Researcher: How does a small helical binder hold a surface that mixes greasy side chains, exposed loop backbone and charged arginines? That is the problem on this ComF family protein from an Acidimicrobiia bacterium.

The target sequence is: MVGGALVVRGAFAHIGMAKRLVHDLKYRGLVGRVTALAPTMATNLPADAAVLVPVPRSVVRRLQLGIDPGLELALAVSGLTGLPVGRDLAPPLWRARHAGKGRDRRAPVRFTARRPSRSGTVIVDDVVTTGATLVAAHRALGPGVIGAITATSAGV

The starting minibinder, 92 residues long, is: SLDEEELRSFAVIMLSYIAGKYSEKQVKSGSSLDPSVADLIIEHKEQFENGSKEEKKEFVKVVVKYLRKKGSPKEKKIAEEQKKIVMKAINQ

A model of the two together, with the target as the first chain:
Amino acid sequence: MVGGALVVRGAFAHIGMAKRLVHDLKYRGLVGRVTALAPTMATNLPADAAVLVPVPRSVVRRLQLGIDPGLELALAVSGLTGLPVGRDLAPPLWRARHAGKGRDRRAPVRFTARRPSRSGTVIVDDVVTTGATLVAAHRALGPGVIGAITATSAGV
Amino acid sequence: SLDEEELRSFAVIMLSYIAGKYSEKQVKSGSSLDPSVADLIIEHKEQFENGSKEEKKEFVKVVVKYLRKKGSPKEKKIAEEQKKIVMKAINQ
């Protein structure tokens, strides 16, 4: 079936310590912060989860910061659950144009899938806000996607 | 997501491709590249060309900085050579 609602589960509200941990991972490259986030993320997995697919950061951001938060979180959840990590989404070249300028203005996010989605695909990312990034990831991956997990949720 | 090796290969090949050192055919035939990474490089050159002058300069600076830290001696040399070519073209 084309379309359908994407079930998204954030492990923590995007405030306080959880926000700080995500910030440290995203901007300071403190990969060890995943140990505080990943266990609760893992408890949010649907029972039929079979593969974890991280949302990639843009190539520019990855080259600047040396890490990809979605990948690191997916690897940590994989270590706890035994589920494989699929690098099924190709990163965009740069951040969405006009992202972060003004409260609500953002360029559309688009992803390309490196391979067709497998049944039981769960999307992994660090923060959900509007859900636009996760919807774009779902669109690119296709019908094998059964849900998404994030470390934090802001206003979802 | 790209793994570490894919990212480094992307950086070197993308910069050289933007500099005009490779044809599209040569990018696709690269012996160590996953075909999906080669397709990404080709798509991203188009995205690069459609970028603002500021975006293009940022990409080049970021790639060169990355290769100075993570590249082999050969890759570092390539980065410096291609930086000159690409920055000259951007500033025209």

Modeller: The site includes a target helix carrying V59, V60, R62, L63 and Q64, a loop running through P91, L93 and W94, and another loop bearing R114 and R115. Every structure and binding effect here is computed from a model of the complex, and none is measured.

Researcher: With the starting design as the reference, what does E43A+H44Q+V63A do to the binder?

Modeller: It gives a predicted gain and becomes the reference. Q44 keeps the histidine's hydrogen bond to the target's P91 backbone and its packing on L93, but gives up the bond to L93's backbone and the contact with P92. The residues replaced by alanine only grazed the target. Binder F10 now reaches target L93, and binder Q47 packs and hydrogen-bonds at target W94. A better-seated loop may explain the gain, though no single substitution can be credited.

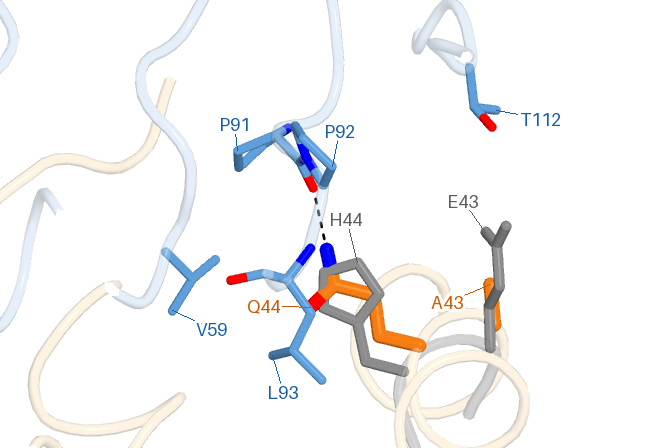
H44Q and E43A near target P91, L93 and T112, with old side chains gray, new ones orange and target residues blue. Dashes in these pictures mark polar contacts in a single prediction; a bond that most other predictions lack is treated as absent in the text.

Researcher: What about S1Q+G51V+V62H?

Modeller: That is predicted to destabilize the complex. Q1 adds contacts around target P54 to P56, and V51 leans on target W94. But where valine touched target V60, L63 and Q64, H62 touches only Q64, and binder Q47 loses its hold on the L93 and W94 backbone. The additions apparently fail to repay those losses.

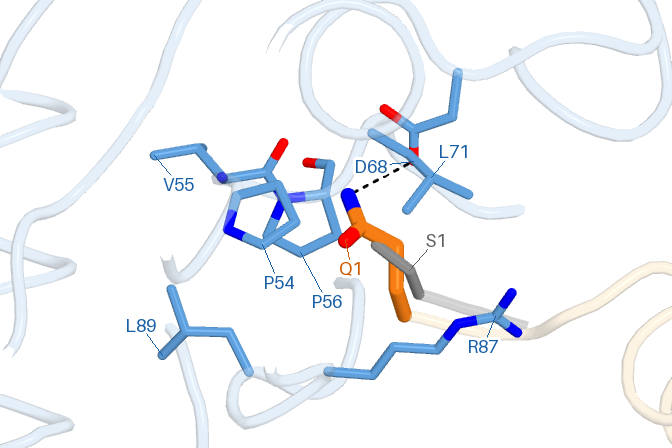
S1Q beside target P54, V55, P56, D68 and R87.

Researcher: And L40D+F48W+V62A?

Modeller: A predicted gain, so all three are carried forward. D40 trades leucine's contact with target P91 for a salt bridge to R114, plausibly a good use of a position within reach of a positive charge. W48 stays on target W94. The smaller A62 touches only target L63, which binder F59 now reaches too. Binder E6 pairs with target R87, while binder S1 lets go of D68, R87 and L89.

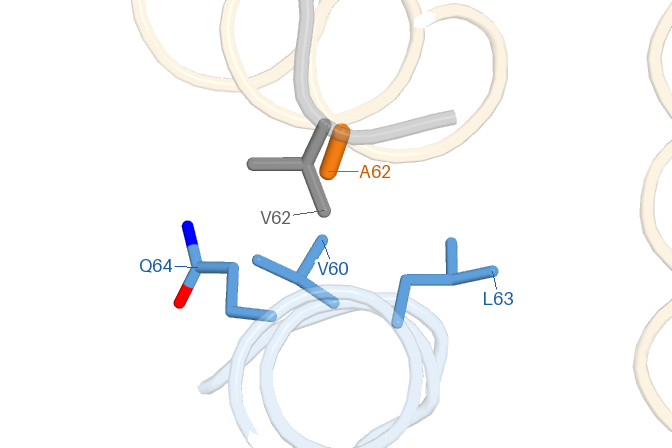
V62A facing target V60, L63 and Q64.

Researcher: How does D3L+V37Y+A62Y compare?

Modeller: The prediction is about level, so the reference stays. L3 finds target I67 and Y37 hydrogen-bonds to target R114, where both old residues were marginal. Y62 shifts contact from target L63 to Q64, and binder E58 loses its hydrogen bond to Q64. These effects may cancel.

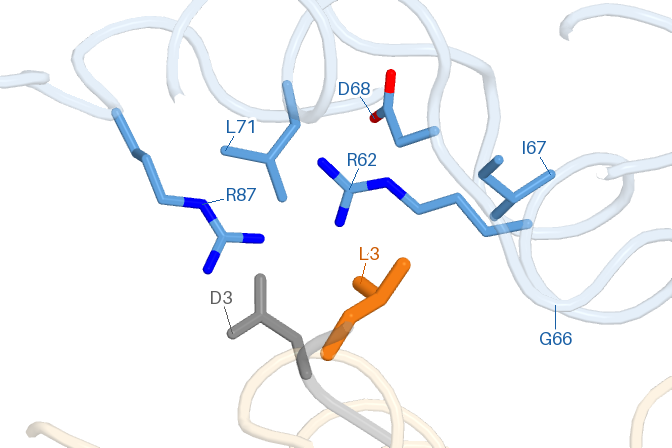
D3L near target R62, I67 and L71.

Researcher: What follows from L7M+W48Y+F59Y?

Modeller: A large predicted loss. M7 and Y59 keep their predecessors' partners, and Y48 adds target L93 to W94, so their contacts explain little. Elsewhere, binder Q47 releases target W94 and binder E58 loses its bond to target Q64. One possibility is that Y59 forces a hydroxyl among target V60, L63, L93 and W94, where it would shed water without finding a good partner.

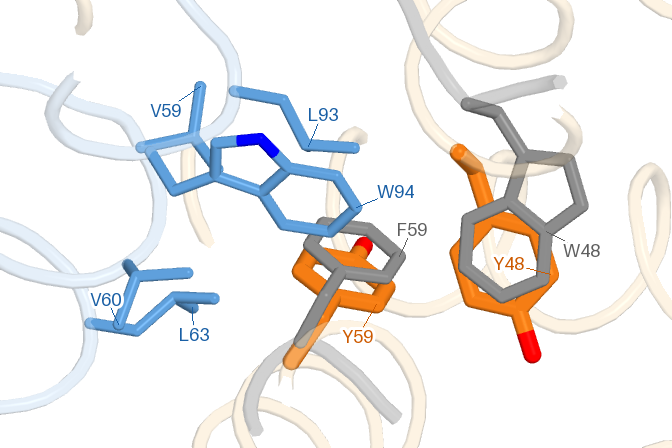
F59Y and W48Y among target V59, V60, L63, L93 and W94.

Researcher: What happens with S1E+E55D+Y66Q?

Modeller: The model predicts a loss. Position 1 has no lasting contact either way. D55 still packs on target W94, replacing glutamate's hydrogen bonds to W94 and the R97 backbone with a salt bridge to R97. Q66 still meets target L63, but glutamine offers a leucine less nonpolar surface than an aromatic ring does, which may be the cost.

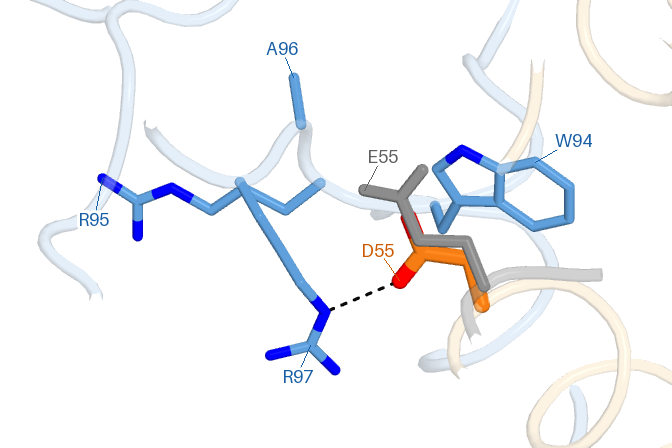
E55D beside target W94 and R97.

Researcher: And K56E+F59P+A62Y?

Modeller: This is predicted to destabilize the complex severely, and the model cannot place the binder reliably, so new contacts are unknown. K56 only brushed target W94, whereas F59 bridged the target's helix and loop. Proline removes that ring and lacks the backbone NH that the binder's fourth helix needs. It is the likeliest cause, since A62Y has already appeared in a neutral round.

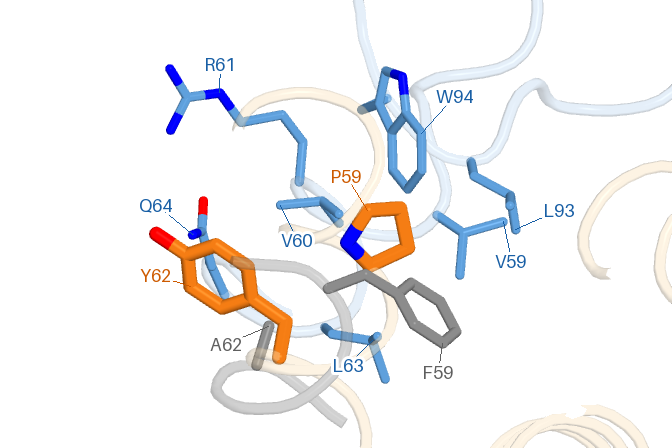
F59P and A62Y, with the variant laid onto the earlier design's pose, near target V60, L63, Q64, L93 and W94.

Researcher: Where does L2N+V37Q+E58L land?

Modeller: Predicted binding is essentially unchanged, and the reference stands. N2 gives up target L71, and Q37 loses valine's faint touch on target R114. L58 keeps glutamate's packing on target V60 but cannot hydrogen-bond to Q64. That bond seems dispensable, at least when a nonpolar side chain still covers V60.

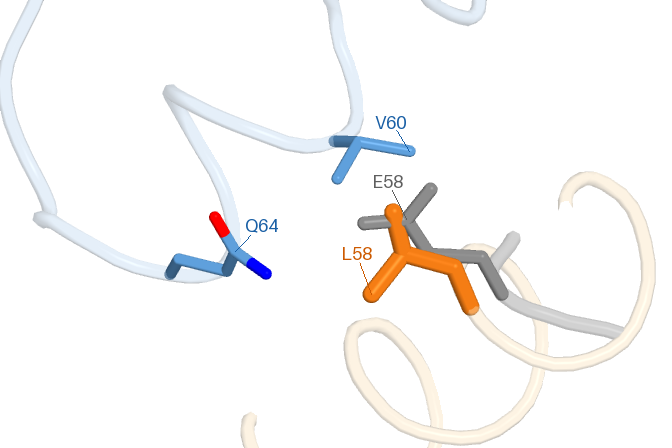
E58L next to target V60 and Q64.

Researcher: What about Q44L+W48Y+E55D?

Modeller: There is no clear predicted change, so none is kept. L44 exchanges the bond to target P91's backbone for wider packing on V59, P92 and L93. Y48 covers target L93 and W94, and D55 pairs with target R97, perhaps offsetting the bonds lost by binder Q47 and E58. With W48Y and E55D tolerated here, suspicion for their earlier losses shifts toward their companions.

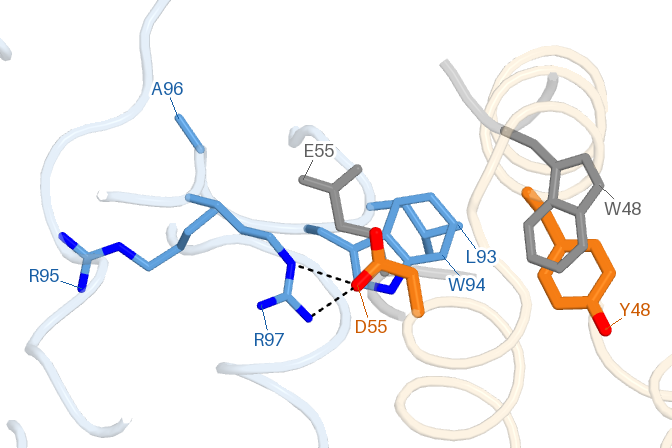
E55D and W48Y along target L93, W94 and R97.

Researcher: How does S36T+D40S+A62L fare?

Modeller: It comes out as a predicted loss. T36 remains peripheral, and S40 reduces the salt bridge with target R114 to a hydrogen bond. L62 spreads over target V60, L63 and Q64, while binder E58 loses both V60 and Q64. The missing charge, crowding by leucine, or both could be responsible.

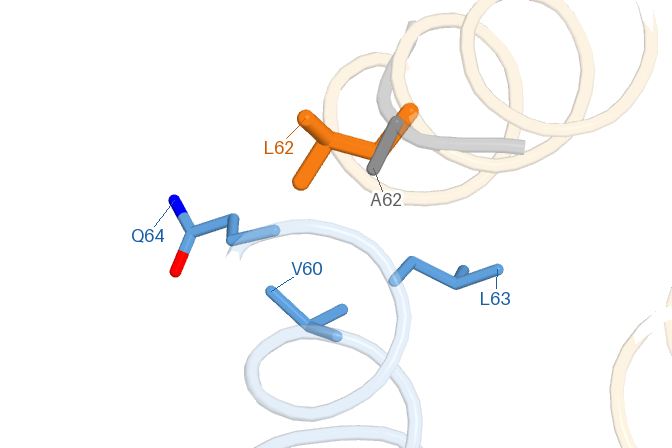
A62L against target V60, L63 and Q64.

Researcher: And L7W+S36D+E55Q?

Modeller: These are predicted to stabilize the complex, and they join the reference. Serine hardly reached the target's arginines, but D36 packs on R114 and forms a salt bridge with R115, so each now has an acidic partner. W7 presents a broader surface to the same target residues, R62 and L63. Q55 keeps its packing on target W94 without glutamate's hydrogen bonds, while binder Q47 loses W94 and binder A62 loosens from target L63. The new charge pair and larger ring plausibly outweigh that.

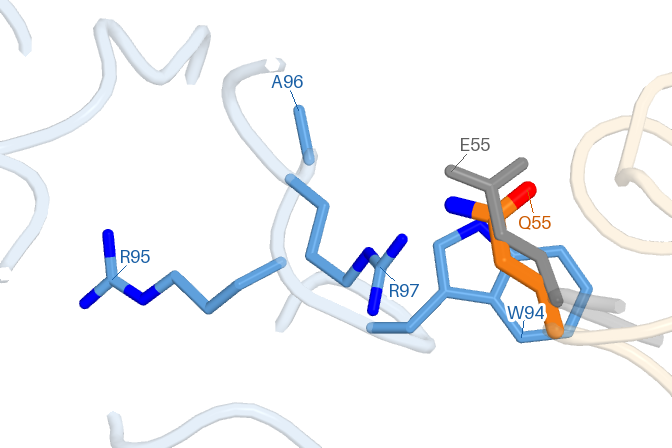
E55Q beside target W94 and R97.

Researcher: What does Q47E+E54R+A62G do?

Modeller: It brings a predicted loss. E47 retains the bond to target L93's backbone and extends its packing to P92 and W94. However, position 54, previously out of contact, now puts a positive charge near target R97. G62 makes little contact, like the alanine, and glycine tends to weaken helices. Repulsion and a looser helix are both reasonable suspects.

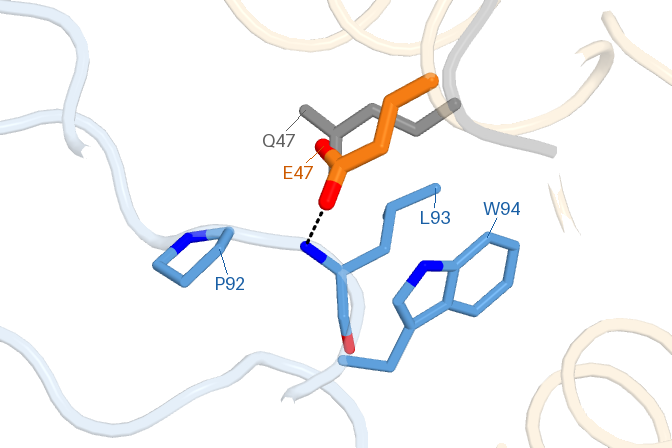
Q47E along target P92, L93 and W94.

Researcher: What about D40E+Q55M+Y66W?

Modeller: The complex is predicted to be less stable. E40 keeps the salt bridge to target R114 and adds packing there and on A90, M55 stays on target W94, and W66 stays on target L63. These contacts do not explain the loss.

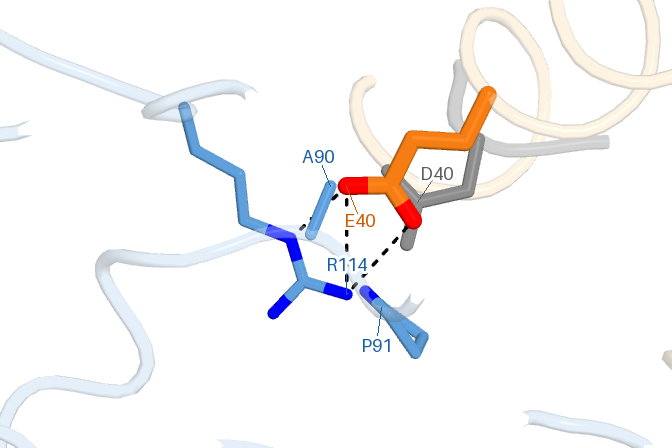
D40E near target A90, P91 and R114.

Researcher: And D36N+G51R+E58D?

Modeller: The predicted loss is large. N36 still packs on target R114 but, being neutral, forfeits the R115 salt bridge. The shorter D58 scarcely reaches target V60 and loses Q64. R51 packs on target W94, yet binder Q47 comes away from L93, as it did in the round with G51V. Replacing this loop glycine may disturb its neighbours, compounding the other losses.

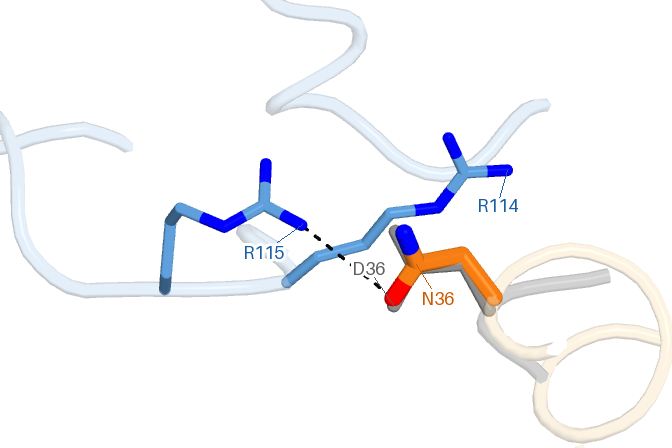
D36N facing target R114 and R115.

Researcher: How does D40Y+A63G+Y66W compare?

Modeller: It is predicted to destabilize the complex. Y40 abandons target R114 to pack on V59, A90 and P91, and hydrogen-bonds to the P91 backbone, which binder Q44 stops doing. Binder D36 also loses both target arginines. G63 still only skims target L63, and W66 still packs there. The added packing seems a poor exchange for the salt bridges.

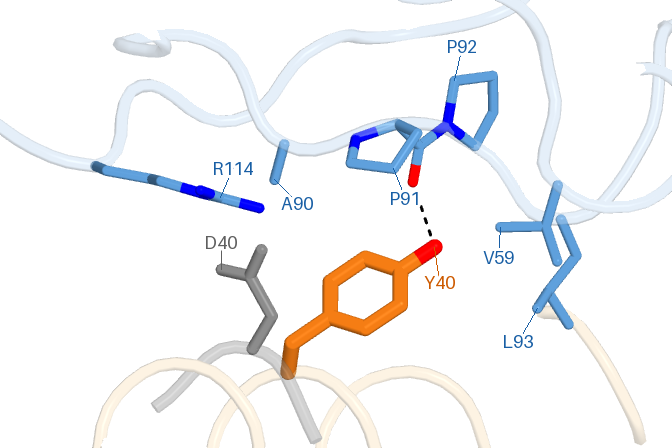
D40Y among target V59, A90, P91 and R114.

Researcher: What comes of D40Q+Q44G+Q47R?

Modeller: A predicted loss. Q40 touches target P91 and hydrogen-bonds to R114, but has no charge to pair with it. G44 and R47 drop the glutamines' bonds to the target's P91 and L93 backbone, although R47 packs on L93 and W94. New salt bridges from binder D3 to target R62 and R87 apparently do not compensate.

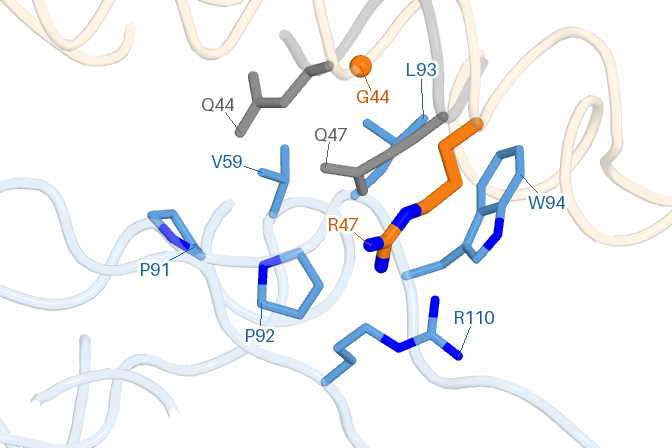
Q47R and Q44G near target P91, L93 and W94.

Researcher: And D40L+W48Y+N50K?

Modeller: The prediction is a loss. L40 returns to target P91 at the expense of the R114 salt bridge, and binder D36 stops packing on R114. Y48 keeps tryptophan's partners, target L93 and W94, and position 50 stays out of contact. That points tentatively to the missing aspartate.

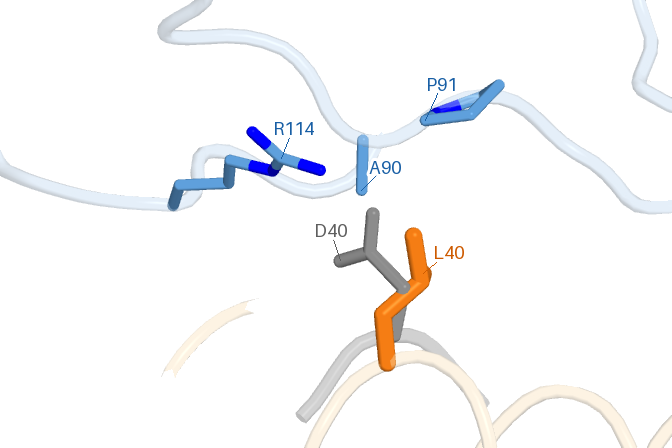
D40L near target A90, P91 and R114.

Researcher: Which design is best overall, and what does this target want?

Modeller: The best is the reference carrying E43A+H44Q+V63A, L40D+F48W+V62A and L7W+S36D+E55Q. It shows a large predicted gain over the start, with a confidently modelled interface.

Its sequence is: SLDEEEWRSFAVIMLSYIAGKYSEKQVKSGSSLDPDVADDIIAQKEQWENGSKEQKKEFVKAAVKYLRKKGSPKEKKIAEEQKKIVMKAINQ

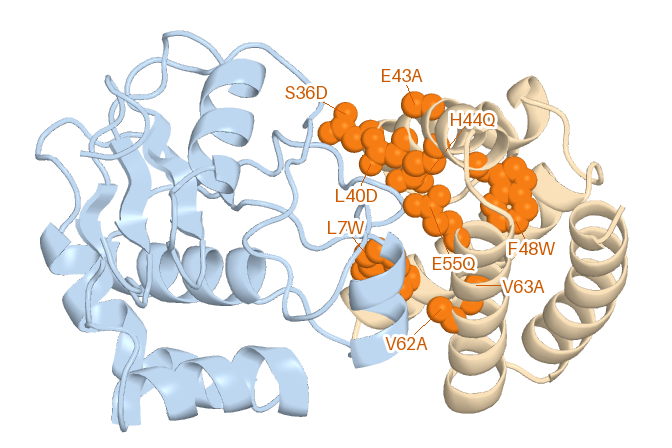
The final complex, with the target pale blue, the binder pale orange and side chains that differ from the start as orange spheres.

Modeller: Because substitutions came in groups, each preference is an inference. The predictions favor a nonpolar centre with an acidic flank. Binder F59 spans target V59, V60, L93 and W94, surrounded by the binder's aromatic W7 on R62 and L63, F10 on V59, W48 on L93 and W94, and Y66 on L63. Binder M14 adds cover for target L93, and Q55 for W94.

On the flank, they favor aspartates at binder positions 36 and 40, facing target R115 and R114. Glutamines at 44 and 47 suit the exposed backbone of target P91 and L93, though leucine at 44 appears tolerable. Position 58 seems to need enough reach to cover target V60, and alanine suits 62.

The predictions argue against tyrosine or proline at binder position 59, replacing either aspartate, Y66 or the loop's G51, putting glycine into the helices, and placing positive charge near target R97.